The target was an ABC transporter substrate-binding protein from Parvibaculum.

Target sequence: MRFGRWFWALWAVPAMVFWAATPAAAHPHVWIDMKVGIVTNADRQLEALRIHWTFDEFYSAFALDGIKKDENGHYPQKVLDELAQVNLTNLKEVDFFTEITANGKKLALAAAKDPESSWNEKQGRLTLTFTLPLKTPHAAPVQFRIYDPSYYISIDYPEKGRGIEFLNGPHRDCKISVVTPDVENVWLNLPEAAFTGNNATVGQGFGAHFASTATLACKKG

Starting minibinder: MRLDRYRRVHVYYADSEDDFLRFRPEHPDEGRGLLIVVDGDDYRVYPLSDDGELVSQEFDSEDDLDRFLDNLFFLFPPDDDTDVYVFIVDR

Predicted complex (target, then binder):
Amino acid sequence: MRFGRWFWALWAVPAMVFWAATPAAAHPHVWIDMKVGIVTNADRQLEALRIHWTFDEFYSAFALDGIKKDENGHYPQKVLDELAQVNLTNLKEVDFFTEITANGKKLALAAAKDPESSWNEKQGRLTLTFTLPLKTPHAAPVQFRIYDPSYYISIDYPEKGRGIEFLNGPHRDCKISVVTPDVENVWLNLPEAAFTGNNATVGQGFGAHFASTATLACKKG
Amino acid sequence: MRLDRYRRVHVYYADSEDDFLRFRPEHPDEGRGLLIVVDGDDYRVYPLSDDGELVSQEFDSEDDLDRFLDNLFFLFPPDDDTDVYVFIVDR
Repeated sequence: MRFGRWFWALWAVPAMVFWAATPAAAHPHVWIDMKVGIVTNADRQLEALRIHWTFDEFYSAFALDGIKKDENGHYPQKVLDELAQVNLTNLKEVDFFTEITANGKKLALAAAKDPESSWNEKQGRLTLTFTLPLKTPHAAPVQFRIYDPSYYISIDYPEKGRGIEFLNGPHRDCKISVVTPDVENVWLNLPEAAFTGNNATVGQGFGAHFASTATLACKKG
Repeated sequence: MRLDRYRRVHVYYADSEDDFLRFRPEHPDEGRGLLIVVDGDDYRVYPLSDDGELVSQEFDSEDDLDRFLDNLFFLFPPDDDTDVYVFIVDR
């Protein structure tokens, strides 16, 4: 009881410190390992991405907290399916962190579909998988980036960019290339705003500096 | 710390971090549970789980903690049965 009154005083002090905040604190607290499947139509146009996100151990544990496993250590698939539906609903508000472009122009996305979640007991990690179609399929070349603009969530291809493959549809004379920024070089070349305390400017578009760019290119047939 | 967004918040005070291990609530319900440990300027967050797995990150400020919780709840929203426990270490 001797410290209850002092607790309220401590809350006032931290608030004043944030008025001098530094951009150096802007780093990810959430990690997602990503794989992407390319879906093409009969004309080798990009039709959809099949996105796989494996959440870090903390997010995975929280997502399934309070859910009882069966006697074999498995979560009920119905529960995992319901969680995947909630994830898609909420991720729609941020366009699933996905930008797809062609000729420097952003392509419109259609409604995400076929959500699926799975649990890896050995790793303690949850994977969300879903299909993200283009509103209109588009001929190559097409680029895509999947990233959190605030860089609070790090979304990476953990196998040095080898997490993208052709999933469905014809891809004769097509290839996928990935350019991944060197994180150390990104930090060395950050805009002055990242060091002058303009968190709103740093947060908006900041994550783009860390984003991998995937390119689908096809030879004309 | 933005506790007004939760329906079920429980606050405990202790002399040391070790006390939270003795007072950590049993998590008997099906809902999500969250434990926040505050020790000076250090914040830690744990999910309350019957699985016994303890996974946490540490934060150096209340604002970093609040941003973490905002992103966590964006992906995995709390419901009316979510219990938030705040364990304050007074050194």

All structures and binding effects described here were computed, not measured.

## Variant 1: R32→E and N71→W

Mutating binder R32→E in strand 2 and N71→W in helix 2 left predicted affinity essentially unchanged. Glutamate lost arginine's hydrogen bonds to the backbone of target F62 and A63, while tryptophan extended asparagine's contact with target Y152 to F97 and I153. Loss and gain may have cancelled, and the starting sequence remained the working design.

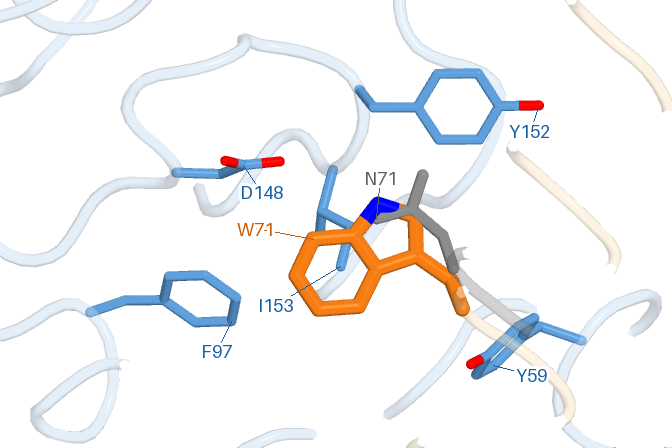
N71→W near target Y59, F97, Y152 and I153, with the old side chain gray, the new one orange and the target blue. Throughout, dashed lines are the polar contacts of just the one model drawn; the text follows the consensus of the predictions, so the two can differ.

## Variant 2: D50→S and F76→A

With D50→S in a loop and F76→A in helix 2, predicted affinity increased. Position 50 stayed off the interface. Alanine kept phenylalanine's contacts with target Y59, F62 and A63 but gave up F55, L83 and L126. A smaller side chain may have let the helix settle more comfortably, although neither mutation was tested alone. Both entered the working design.

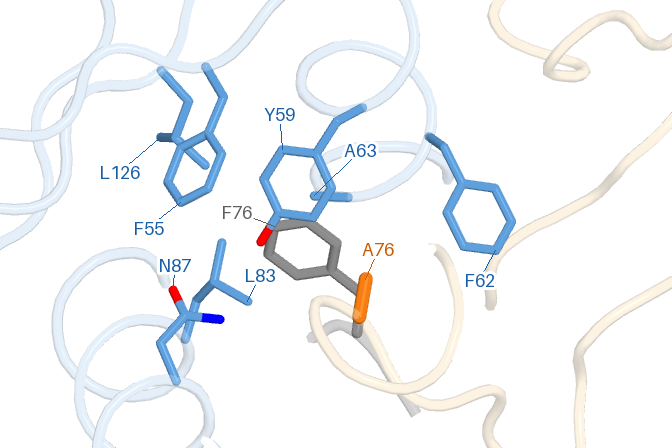
F76→A among target F55, Y59, F62, A63, L83 and L126.

## Variant 3: N71→F

The helix 2 mutation N71→F was predicted to be harmful. The ring added target V30 and I153 to the existing Y152 contact, but the binder moved, and its L72 and L75 lost packing against target Y59 and F55, respectively. The local gain apparently came at the neighbors' expense, and N71 was retained.

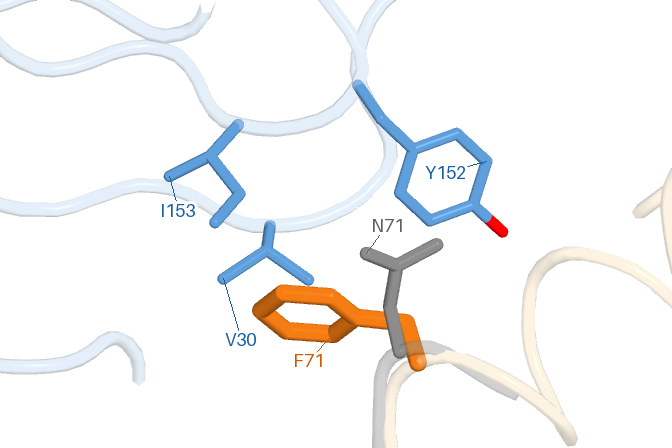
N71→F near target V30, Y152 and I153, with the old binder superimposed on the new pose.

## Variant 4: Q57→R and N71→T

Combining Q57→R in strand 4 with N71→T in helix 2 made the binder more likely to bind, by the model. Like glutamine, arginine lay against target W31 and F58, and its positive charge added a salt bridge to target D56. Threonine reached target V30, Y152 and I153, as phenylalanine had, and although the binder again moved, the neighbors kept their contacts. Either mutation could have been responsible, and both were carried forward.

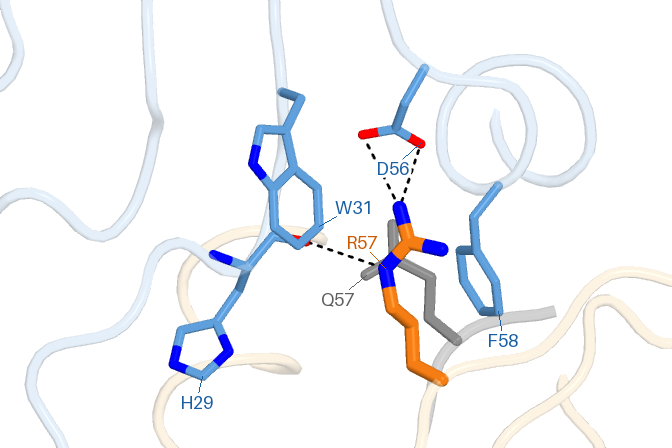
Q57→R beside target H29, W31, D56 and F58.

## Variant 5: A14→S and F74→Q

A14→S in strand 1 and F74→Q in helix 2 were together predicted to be harmless. Position 14 made no lasting contact. Glutamine lost phenylalanine's packing against target N90, L91 and V94, but the repositioned binder gained a salt bridge from its D51 to target K69 and a contact from its V84 to target F62. These may have compensated. Neither mutation was kept.

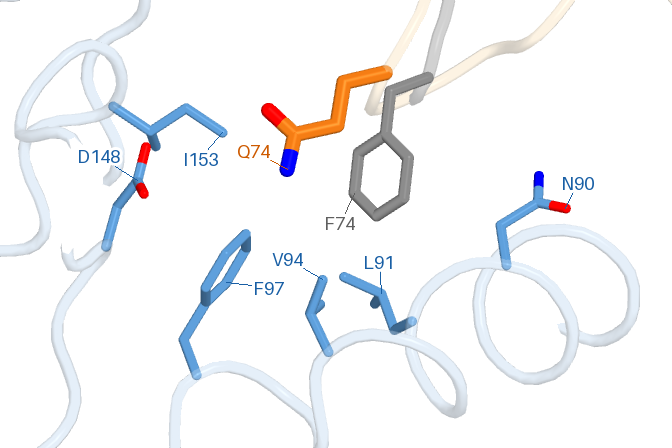
F74→Q near target N90, L91, V94 and F97.

## Variant 6: D4→F and L72→I

Predicted affinity held steady after D4→F in a loop and L72→I in helix 2. Position 4 remained clear of the target. Isoleucine lost leucine's contact with target F58 but kept Y59 and F62, suggesting that this aromatic patch accepted either aliphatic shape. The working design was unchanged.

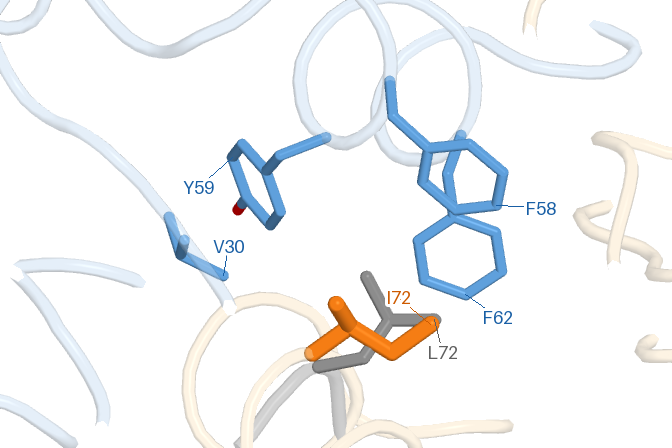
L72→I beside target F58, Y59 and F62.

## Variant 7: F74→T and F87→I

The variant carrying F74→T in helix 2 and F87→I in strand 5 had much lower predicted affinity and was discarded. Threonine only grazed target N90, leaving L91 and V94, and binder L72, L75 and A76 each lost packing as the binder moved. Disruption along the helix was a plausible cause, though position 87, away from the interface, might have affected the fold.

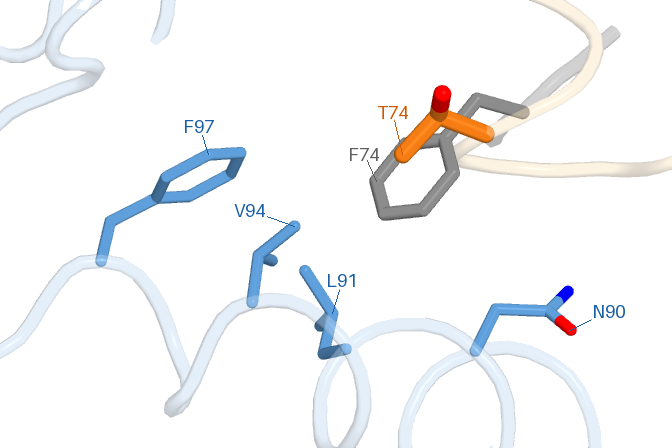
F74→T near target N90, L91, V94 and F97.

## Variant 8: T71→F and A76→F

Introducing T71→F and A76→F, both in helix 2, decreased predicted affinity. F76 reached target L83 and L126 again, but F71 kept only I153, losing V30 and Y152, and binder L75 lost target V30 and I153. The rings probably displaced the helix, consistent with the earlier results for phenylalanine at each position. T71 and A76 stayed.

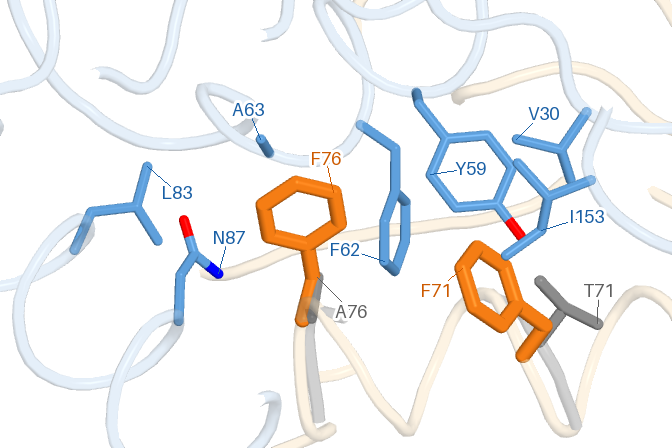
A76→F and T71→F near target V30, Y59, F62, L83 and I153, with the old binder superimposed on the new pose.

## Variant 9: F73→S and L75→E

After F73→S and L75→E in helix 2, the binder was far less likely to bind, by the model, and could not be placed reliably. F73 had rested against target F62, and L75 against V30, F55, Y59 and I153. Burying a carboxylate in such nonpolar surroundings would be costly, but the loss of the ring could also have contributed. Both mutations were dropped.

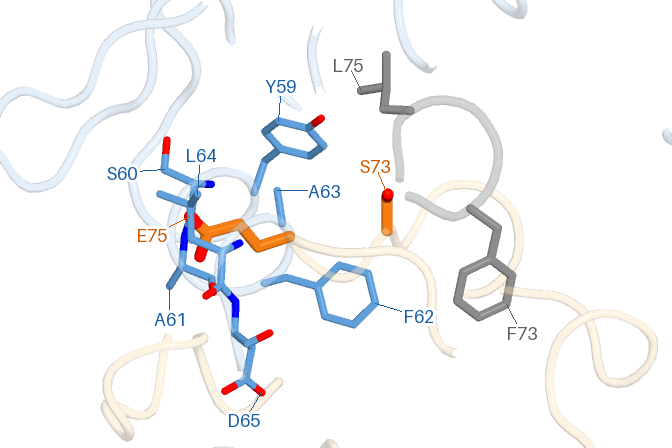
L75→E and F73→S near target Y59, F62 and A63, with the variant superimposed on the earlier design's pose.

## Variant 10: Y13→V and F74→H

Y13→V in strand 1 with F74→H in helix 2 was predicted to be very harmful. Tyrosine had only brushed the target. Histidine hydrogen-bonded to target N90 but lacked phenylalanine's packing against L91 and V94, and binder L75 lost target F55. Since the glutamine variant had tolerated losing the ring, the contacts did not fully explain so large a drop. The pair was rejected.

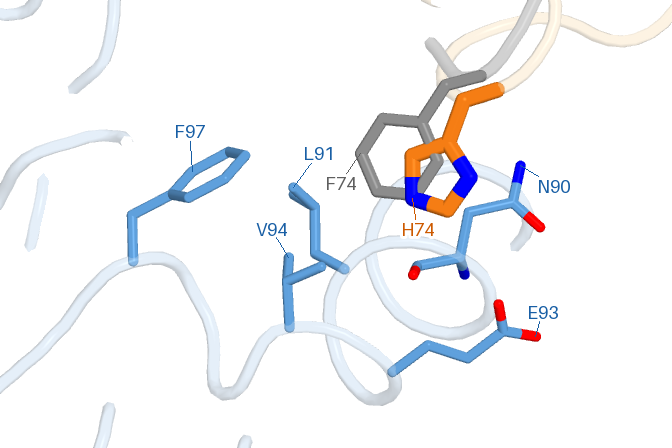
F74→H near target N90, L91, E93 and V94.

## Variant 11: R32→K

On its own, R32→K in strand 2 made little difference to predicted affinity. Lysine lost the hydrogen bonds to the backbone of target F62 and A63 and barely reached D65, while the backbone of binder L48 gained a hydrogen bond to target D65. Arginine's bonds thus seemed dispensable here, though R32 stayed in the working design.

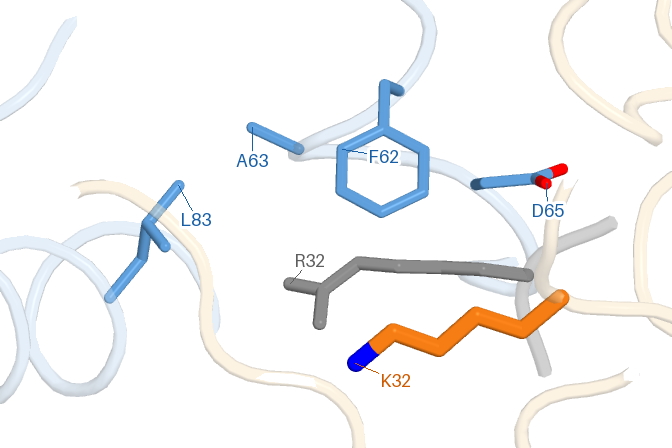
R32→K near target F62, A63 and D65.

## Variant 12: R67→D and T82→V

Predicted affinity was higher with R67→D in helix 2 and T82→V in strand 5. Aspartate kept arginine's contact with target Y152 and added H29, while valine brought a nonpolar surface to target F62, where threonine had made no lasting contact. The binder also moved so that its H27 hydrogen-bonded to target D65. The gain could not be assigned to one mutation, and both joined the working design.

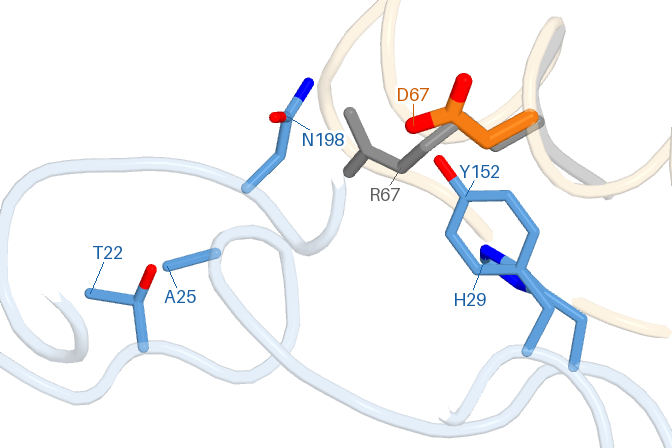
R67→D near target H29, Y152 and N198.

## Variant 13: T71→P

T71→P in helix 2 lowered predicted affinity. Proline retained threonine's contacts with target V30, Y152 and I153 but lost H29. It also lacks the backbone NH needed for helical hydrogen bonding, so it may have strained the helix. Threonine was kept.

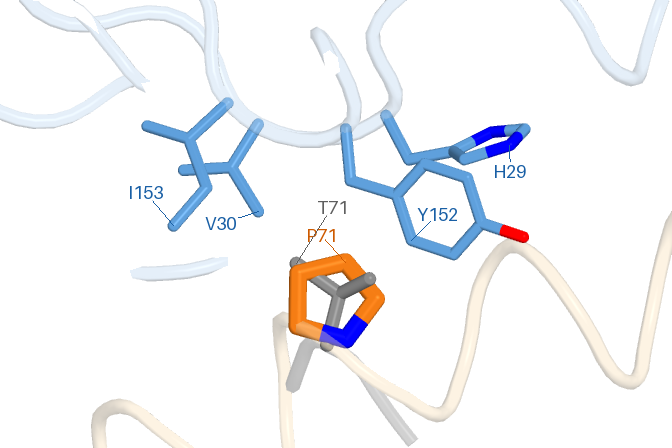
T71→P among target H29, V30, Y152 and I153.

## Variant 14: R32→F and S56→I

Pairing R32→F in strand 2 with S56→I in a loop sharply decreased predicted affinity. Position 56 only skimmed target F58, before and after. Phenylalanine lay against target F62 and A63 without arginine's hydrogen bonds, and binder H27 lost target D65 and G66. Because other variants had tolerated losing arginine's bonds, the binder's accompanying displacement seemed the likelier cause. Neither mutation was adopted.

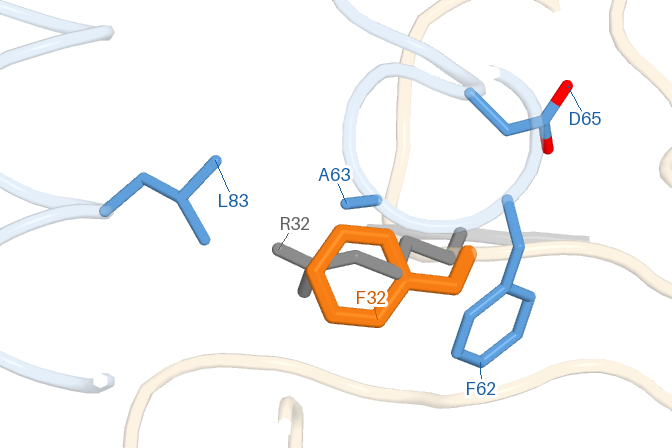
R32→F near target F62, A63, D65 and L83.

## Variant 15: R32→K and D64→S

R32→K in strand 2 together with D64→S in helix 2 left the binder less likely to bind, by the model. This time lysine preserved the hydrogen bonds to the backbone of target F62 and A63, whereas serine lost aspartate's hydrogen bond to target H27. As R32→K alone had been neutral in an earlier design, D64→S was the more probable cause. The working design stood.

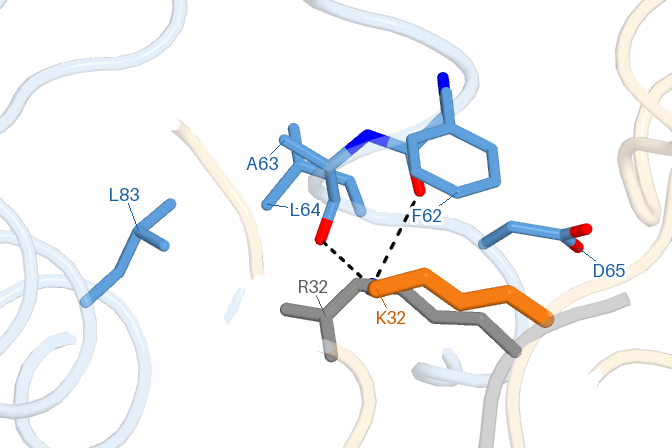
R32→K beside target F62, A63 and D65.

## Variant 16: D67→N and F74→G

The helix 2 mutations D67→N and F74→G gave lower predicted affinity and were set aside. Asparagine kept target Y152 but lost H29. Glycine, which has no side chain and tends to destabilize helices, gave up the packing against target N90, L91 and V94. Either change could have accounted for the decline.

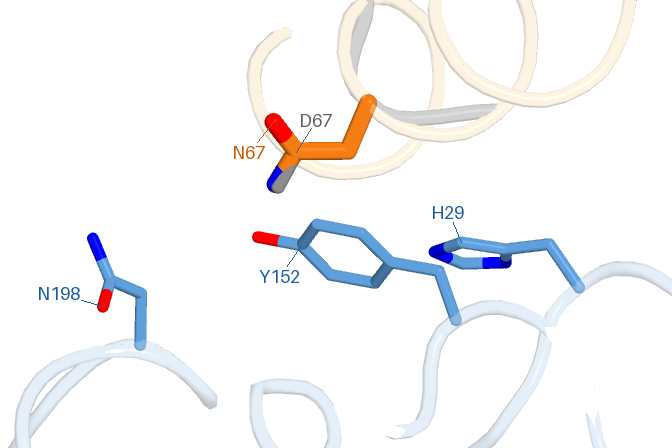
D67→N near target H29, Y152 and N198.

## Variant 17: P77→G

P77→G, in the loop after helix 2, was predicted to be helpful. Proline had rested against target V86, which glycine scarcely touched. However, binder F74 gained target F97 and binder A76 regained target Y59, although binder V82 lost target F62. A more flexible backbone may have let the end of the helix seat better. The mutation entered the working design.

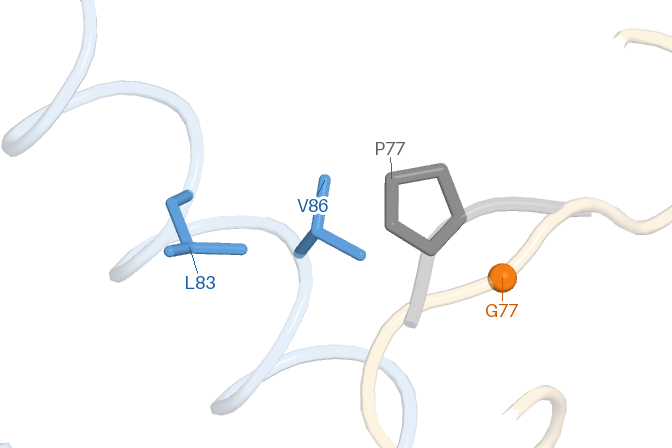
P77→G near target L83 and V86.

## Variant 18: P47→T and T71→A

With P47→T in strand 3 and T71→A in helix 2, predicted affinity decreased. T47 kept proline's contacts with target F58, A61 and F62, but the binder moved, and its L48 and S49 lost backbone hydrogen bonds to target D65. Alanine reached only target I153, losing H29, V30 and Y152. Both losses probably mattered, and neither mutation was kept.

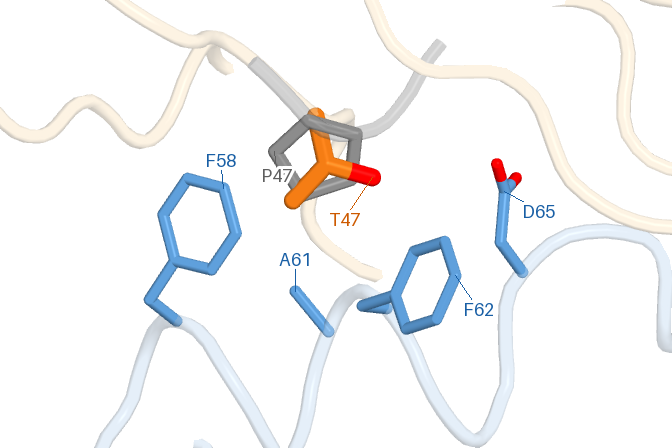
P47→T beside target F58, A61, F62 and D65.

## The final design

Variant 17 was the best overall, with much higher predicted affinity than the start. It carried D50→S, Q57→R, R67→D, N71→T, F76→A, P77→G and T82→V, and its interface was modelled with confidence.

Final sequence: MRLDRYRRVHVYYADSEDDFLRFRPEHPDEGRGLLIVVDGDDYRVYPLSSDGELVSREFDSEDDLDDFLDTLFFLAGPDDDVDVYVFIVDR

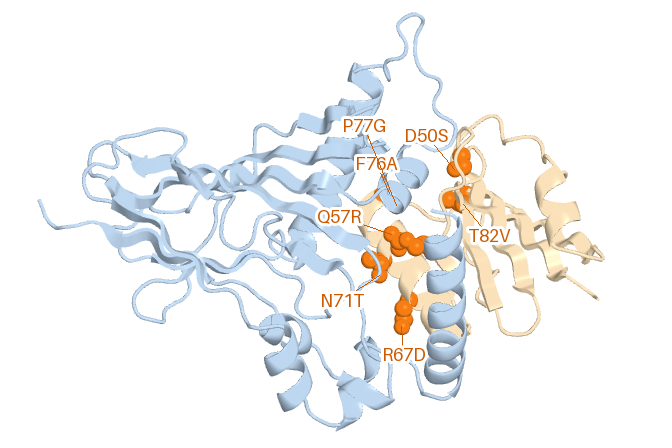
The final complex, with the target pale blue, the binder pale orange and side chains differing from the start as orange spheres.

The predictions favored a nonpolar face on binder helix 2, with F68, L72, F73 and L75 covering the target's aromatic patch of F55, F58, Y59 and F62. Isoleucine was tolerated at binder position 72. Phenylalanine was the safest choice at 74, against target N90, L91, V94 and F97, although one glutamine variant held up. The best designs had threonine at 71, alanine at 76 and a flexible glycine at 77.

Around this core, the predictions favored polar partners: binder R57 for target D56, binder D64 for target H27, and binder D67 beside target H29 and Y152. Target D65 accepted hydrogen bonds from binder H27 and the backbone of G33, L48 and S49. Binder position 32 tolerated lysine in place of arginine.

The predictions argued against phenylalanine or proline at binder position 71. With less certainty, because the mutations came in pairs, they also disfavored alanine at 71, phenylalanine at 32 or 76, threonine, histidine or glycine at 74, serine at 64, and polar or charged residues at 73 and 75.